The starting design was an antibody Fv that sat against a cystatin domain-containing protein from Fistulifera solaris, spanning a helix and a nearby hairpin of the target.

Target sequence: MVGGFSEIEKPEENPMLQGVTEYVQTQLPLQNQRYSFDSKKASELHLRVVQSFQQVVAGMNYRILYAVENTEGKLKGAFKVQVYDRFGDVSVTTWDDEVSVSEVSNILAGQSKLSSTDFKG

Starting design: VH: QVQLVQSGPEVKKPGASVKVSCKASGYNFLRYYISWVRQAPGQGLEWLGWINPFQGITNYAQKFQGRVTMTTDTSTSTASMELRSLRSDDTAVYYCARLSRSFTPVPGRSSSAFFDPWGQGTLVTVSS VL: DIQMTQSPVSLSASVGDRVTITCRASQSIDDRLNWYQQKPGRAPKLLIYYADILHTGGPSRFSGRGSETEFSLTISSLQPEDFATYYCQQYYDLPFTFGQGTKLEIK

Predicted complex (target, then binder):
Amino acid sequence: MVGGFSEIEKPEENPMLQGVTEYVQTQLPLQNQRYSFDSKKASELHLRVVQSFQQVVAGMNYRILYAVENTEGKLKGAFKVQVYDRFGDVSVTTWDDEVSVSEVSNILAGQSKLSSTDFKG
Amino acid sequence: QVQLVQSGPEVKKPGASVKVSCKASGYNFLRYYISWVRQAPGQGLEWLGWINPFQGITNYAQKFQGRVTMTTDTSTSTASMELRSLRSDDTAVYYCARLSRSFTPVPGRSSSAFFDPWGQGTLVTVSS
Amino acid sequence: DIQMTQSPVSLSASVGDRVTITCRASQSIDDRLNWYQQKPGRAPKLLIYYADILHTGGPSRFSGRGSETEFSLTISSLQPEDFATYYCQQYYDLPFTFGQGTKLEIK
Repeated sequence: MVGGFSEIEKPEENPMLQGVTEYVQTQLPLQNQRYSFDSKKASELHLRVVQSFQQVVAGMNYRILYAVENTEGKLKGAFKVQVYDRFGDVSVTTWDDEVSVSEVSNILAGQSKLSSTDFKG
Repeated sequence: QVQLVQSGPEVKKPGASVKVSCKASGYNFLRYYISWVRQAPGQGLEWLGWINPFQGITNYAQKFQGRVTMTTDTSTSTASMELRSLRSDDTAVYYCARLSRSFTPVPGRSSSAFFDPWGQGTLVTVSS
Repeated sequence: DIQMTQSPVSLSASVGDRVTITCRASQSIDDRLNWYQQKPGRAPKLLIYYADILHTGGPSRFSGRGSETEFSLTISSLQPEDFATYYCQQYYDLPFTFGQGTKLEIK
């Protein structure tokens, strides 16, 4: 196996994740089952990186827990992704919407944490 | 405006090393890979490798593995490429370029990747 | 390594002509292909990305087509400022590779 996943500290400040997040934002209304509605409604939702892991491959794999927030910052949903960044050629390899808002709230409050094995590969 | 400005021309003897620098401005330096591409006189373009400025992760073309080192200095937004054990066929213009992305929101279409902008180029001449 | 082969190597044409430059990949690269324009003494400049998307600010007379192994760049009505060398470039796999270039000269 290529190297394992390691956690990204301060993922909200990570410039590579900022770029990946911009991509995921565009794909959310197009590919994600829960949020597959017209792009105008999806643009009223913003993604916050809650927790993330990275794995060095031929490029980088990311496992990311997103909070979905409205324009006022209110938590409206959550999901996990695995993203493959092949040197700027970015794609979402896995969508996982089986994440509760309360689970994300606990993580944001520092009361729990995911491990990299909590993601669908 | 986004700019990449490279160091001046170099003249070297075979066996020496050269270090070319590339100063970035007008964007978040840590967010984009910096690639290096060279062009021998009258010839086409050849990719040498890249560096992720945030993490220092590099990938070198097999042809240059063992002879090239790419680094960044985040405090000055500067990327550098060192090529060692120079030969006369290393004579070329060396470009740095930002590996940028853009995308159209089309289902299943990945983001694109391309070189934009490029530095002005640095002529490295290797002669005895 | 993925080899990119351009044809023709050089081309002479008149202002107003329609010209087409081709690029063939040694294996499928889906649509991960860019075109660059390079004028003498200048760095290359991105013209088309993702096989068929014109870069912002590029002249509408330029278009790209193709997928998998066969790609082309077309200039619908050649202008004097289009005198340059054109390179295709794949970004499907490392190392990134370029075609050998097509030098376009204006008669």

With residues numbered sequentially along each chain, the heavy-chain loops covered the target helix around Pro15, Glu22 and Tyr23, while CDR-H3 and the light chain met the hairpin from Asp85 to Ser91. All structures and binding outcomes described here were computed, not measured.

The first trial made heavy-chain L30F in CDR-H1, where leucine rested on target Pro15. On this prediction, the change would weaken binding. No reliable geometry emerged for the phenylalanine, leaving the cause unclear.

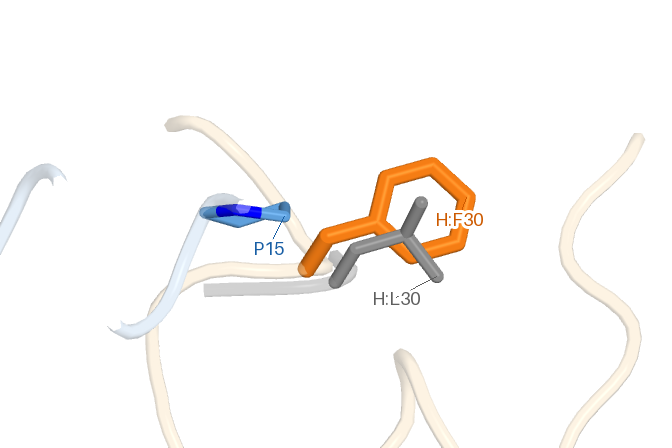
Heavy-chain L30F beside target Pro15, with the old side chain in gray, the new one in orange and target residues in blue. Throughout, dashed lines are the polar contacts of just the one model drawn; only those that persist from model to model count as bonds in the text.

Heavy-chain S111R replaced a CDR-H3 serine that lay against target Tyr23, hydrogen-bonded to the backbone of Gly88 and Val90, and paired its own backbone with Val90. Checked in silico, it looked like a downgrade. The arginine could not be placed with confidence, but it was probably too long to reproduce the close hydroxyl bonds.

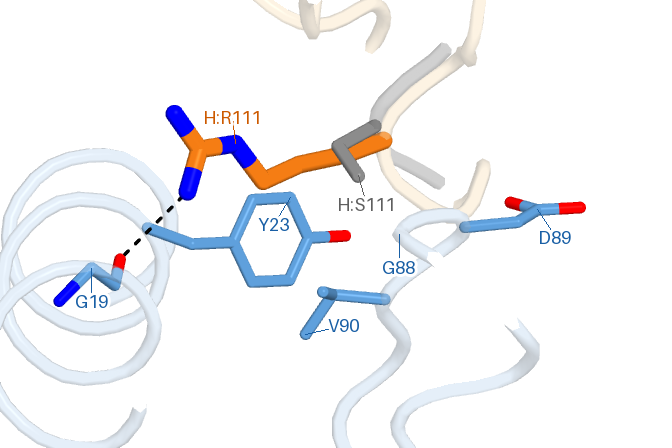
Heavy-chain S111R with target Tyr23, Gly88 and Val90.

Heavy-chain Q55L altered a CDR-H2 glutamine hydrogen-bonded to target Gln54. Were this change made, recognition of the target was predicted to deteriorate. The resulting structure was uncertain, although a leucine side chain could not have supplied that bond. The starting sequence remained the working design.

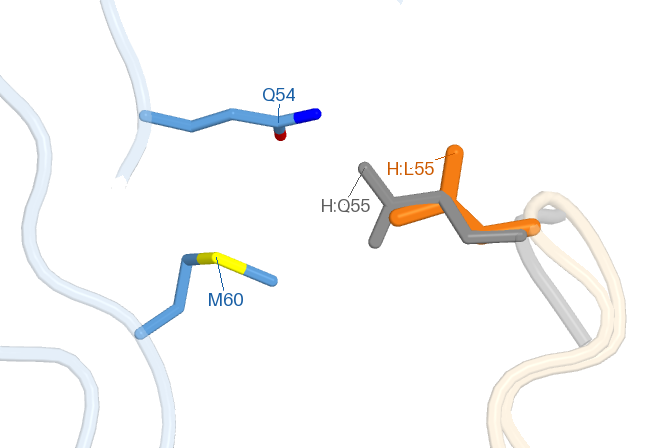
Heavy-chain Q55L with target Gln54 and Met60.

Light-chain Y91R+Y92K changed neighbouring CDR-L3 tyrosines, the first packed against target Asp89 and the second bonded through its backbone to target Arg86. The predicted effect was much stronger binding, and the pair entered the working design. Light-chain Arg91 formed a salt bridge with Asp89, while Lys92 kept the backbone bond, and heavy-chain Arg101 gained contact with target Val90. Giving the aspartate a complementary charge was a plausible explanation, though this trial could not separate the two changes.

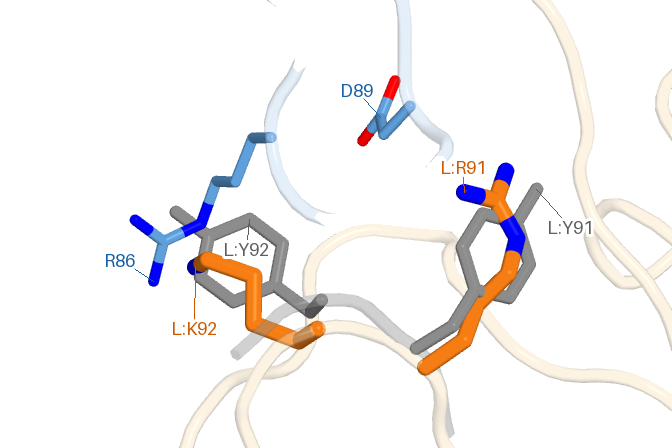
Light-chain Y91R+Y92K with target Arg86 and Asp89.

Heavy-chain S110D replaced a CDR-H3 serine that touched and hydrogen-bonded to target Asp89. For this binder, the change hindered modelled binding and was dropped. The new aspartate lay against target Ser91 and close to Asp89, so a hydrogen bond had apparently been exchanged for repulsion between like charges.

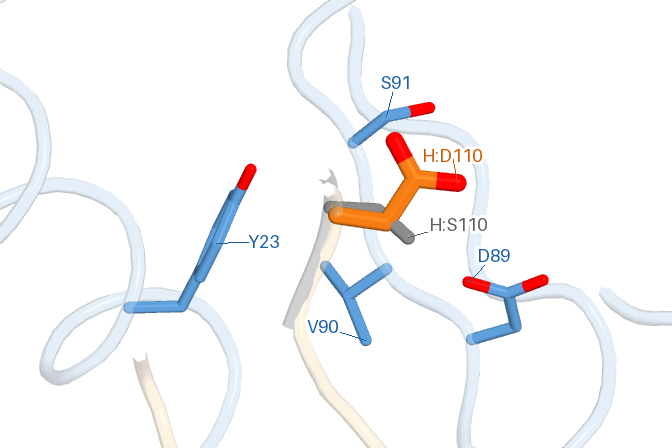
Heavy-chain S110D with target Asp89 and Ser91.

Heavy-chain I57M concerned a CDR-H2 isoleucine with no persistent target contact. According to the prediction, it would strengthen binding, and it was carried forward. Methionine made no lasting contact either, so the contacts did not explain the gain.

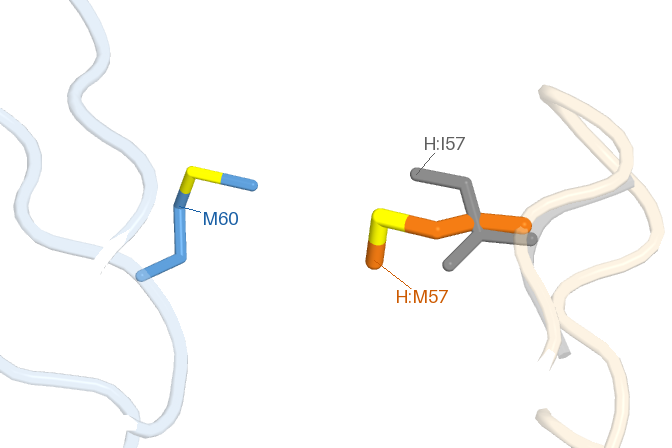
Heavy-chain I57M with target Met60.

Light-chain K92M exchanged the recently introduced lysine, whose backbone bonded to target Arg86, for an uncharged residue. In silico it looked like a wash, and lysine stayed. Methionine preserved the backbone bond. The lysine's charge therefore seemed dispensable, which pointed to light-chain Arg91 as the source of the earlier gain without excluding a benefit from removing Tyr92.

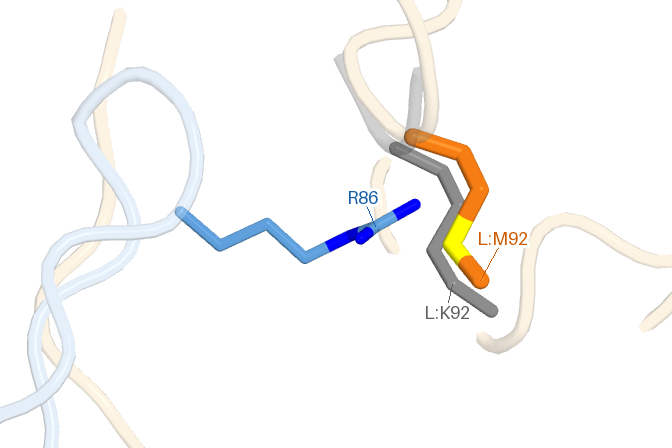
Light-chain K92M with target Arg86.

Heavy-chain S111W put a large aromatic ring in place of the serine lodged between target Tyr23 and the backbone of Gly88 and Val90. With this change, recognition was expected to deteriorate sharply, and it was rejected. Tryptophan kept the backbone pairing with Val90 but lost the hydroxyl bonds. It pressed against target Glu22 and Tyr23 while heavy-chain Phe103 lost both contacts, suggesting that it had displaced its own neighbour from the helix.

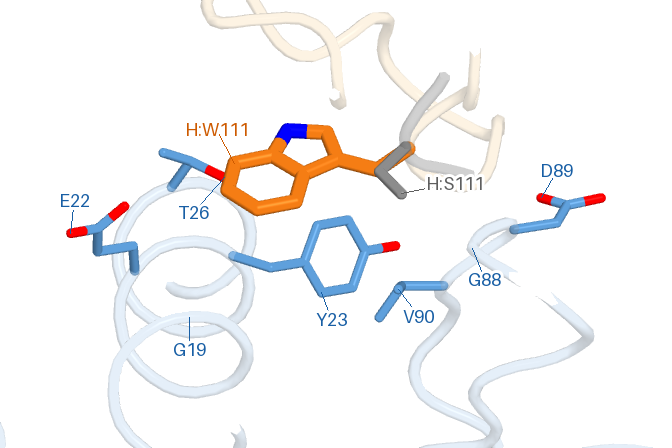
Heavy-chain S111W with target Glu22, Tyr23, Gly88 and Val90.

Heavy-chain N52A shortened a CDR-H2 asparagine that only grazed target Met16. Computed binding became neither stronger nor weaker, and asparagine was retained. Alanine had no consistent target contact, while heavy-chain Tyr33 now met Met16. Either the asparagine contributed little or the tyrosine compensated for it.

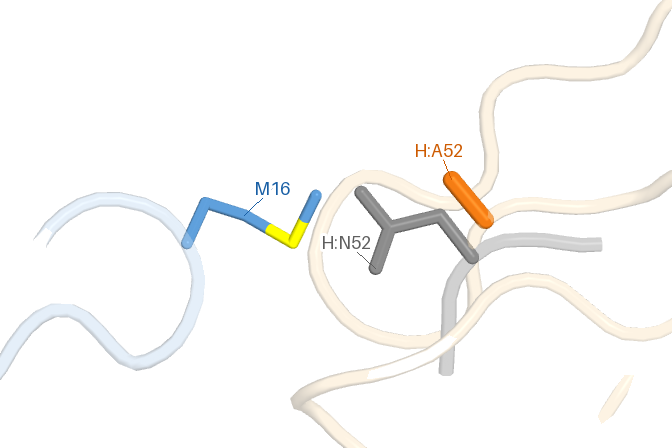
Heavy-chain N52A with target Met16.

Heavy-chain R101Y replaced a CDR-H3 arginine that formed a salt bridge with target Asp85 and leaned on Gly88 and Val90. For this binder, the change was predicted to be roughly neutral, and it was not adopted. Tyrosine kept only the Gly88 contact. The salt bridge may have offered little net benefit, as can happen when pairing charges barely repays the cost of removing their water.

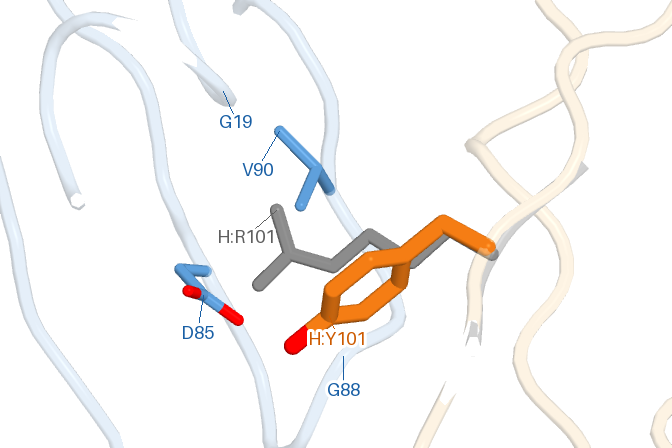
Heavy-chain R101Y with target Asp85, Gly88 and Val90.

Heavy-chain S111I substituted a branched hydrophobic residue for the serine that touched target Tyr23 and bonded to the hairpin backbone. On this prediction, binding would be far weaker, so serine remained. The model gave no dependable placement, but added bulk and the missing hydroxyl were both plausible causes.

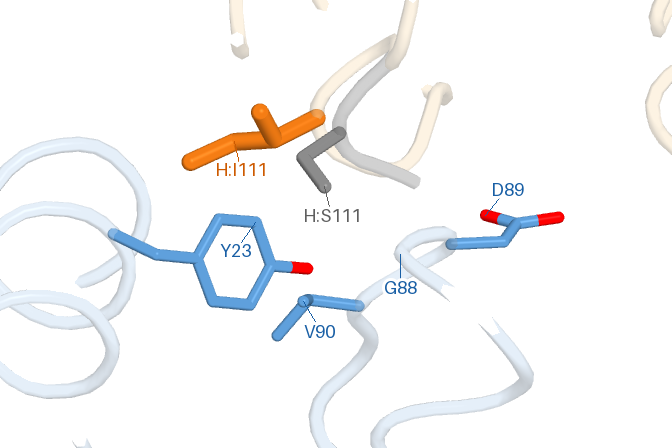
Heavy-chain S111I with target Tyr23, Gly88 and Val90.

Heavy-chain A113I enlarged a CDR-H3 alanine resting on target Gly88. Evaluated computationally, it looked like an upgrade and joined the working design. Isoleucine reached both Gly88 and Asp89, and heavy-chain Tyr33 settled against target Phe87. Fuller packing around the hairpin probably outweighed what was lost, namely the salt bridge from heavy-chain Arg101 to target Asp85 and the packing of heavy-chain Ser110 on Asp89.

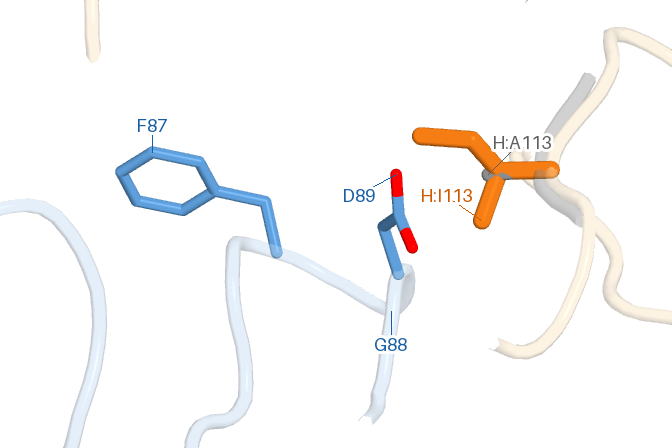
Heavy-chain A113I with target Phe87, Gly88 and Asp89.

Heavy-chain S111Q offered a longer polar side chain where serine met target Tyr23 and bonded to Gly88 and Val90. Were it made, recognition was predicted to worsen, and it was set aside. Glutamine contacted Tyr23 and Val90 and kept the backbone pairing, but did not recover the side-chain hydrogen bonds. Polarity alone seemed insufficient without serine's short reach.

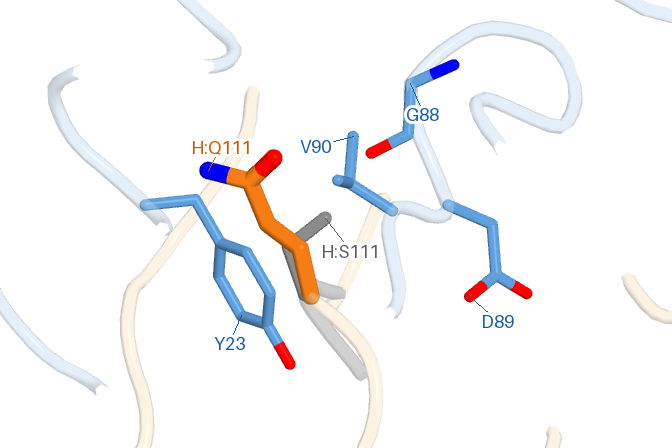
Heavy-chain S111Q with target Tyr23, Gly88 and Val90.

Heavy-chain L30F+F54L changed both the leucine on target Pro15 and a CDR-H2 phenylalanine covering target Asn14, Pro15 and Met16. The computed effect was much weaker binding, and the pair was discarded. Heavy-chain Phe30 still touched Pro15, but Leu54 no longer reached Asn14. Contacts gained by heavy-chain Tyr33 with target Met16 and by heavy-chain Ser110 with target Asp89 did not compensate. Reduced coverage at the start of the helix may have mattered, but L30F had already been unfavourable alone and F54L was never isolated.

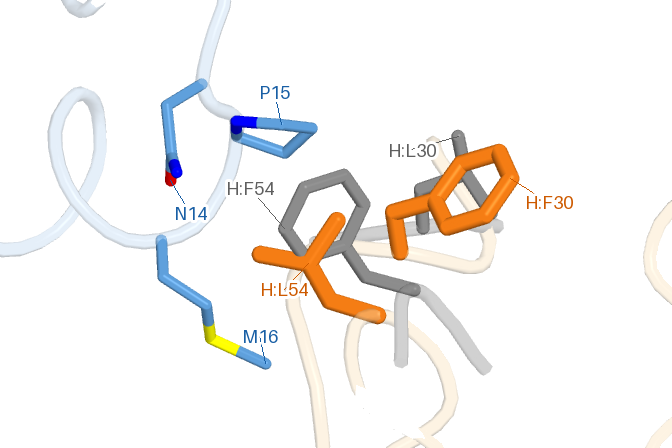
Heavy-chain L30F+F54L with target Asn14, Pro15 and Met16.

The best design overall combined heavy-chain I57M+A113I with light-chain Y91R+Y92K. It was predicted to bind far better than the start, through a confidently modelled interface.

Final design: VH: QVQLVQSGPEVKKPGASVKVSCKASGYNFLRYYISWVRQAPGQGLEWLGWINPFQGMTNYAQKFQGRVTMTTDTSTSTASMELRSLRSDDTAVYYCARLSRSFTPVPGRSSSIFFDPWGQGTLVTVSS VL: DIQMTQSPVSLSASVGDRVTITCRASQSIDDRLNWYQQKPGRAPKLLIYYADILHTGGPSRFSGRGSETEFSLTISSLQPEDFATYYCQQRKDLPFTFGQGTKLEIK

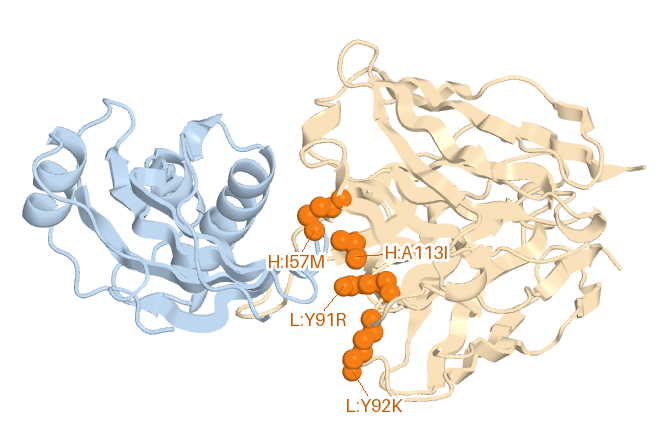
The final complex, with the target in pale blue, the binder in pale orange and side chains that differ from the start as orange spheres.

Taken together, the predictions favoured a binder that surrounded target Asp89 with positive charge and hydrogen bonding, supplied by light-chain Arg32 and Arg91 and heavy-chain Ser110. They also favoured hydrophobic packing around the hairpin, with heavy-chain Ile113 on target Gly88 and Asp89, and with heavy-chain Tyr33 and Trp50 and light-chain Leu94 on target Phe87. Heavy-chain position 111 was best served by a small serine able to bond to the target backbone. Along the helix, the preferred design kept heavy-chain Leu30 and aromatic Phe54 at target Pro15, heavy-chain Arg31 paired with Glu22, and heavy-chain Phe103 against Glu22, Tyr23 and Thr26. Glutamine was preferred to leucine at heavy-chain position 55, and methionine to isoleucine at 57, the latter for no evident reason.

Light-chain position 92 and heavy-chain positions 52 and 101 each tolerated the alternative tried against the working design. The predictions argued against negative charge beside target Asp89, larger residues at heavy-chain position 111, and phenylalanine at heavy-chain position 30, whether alone or with leucine at 54.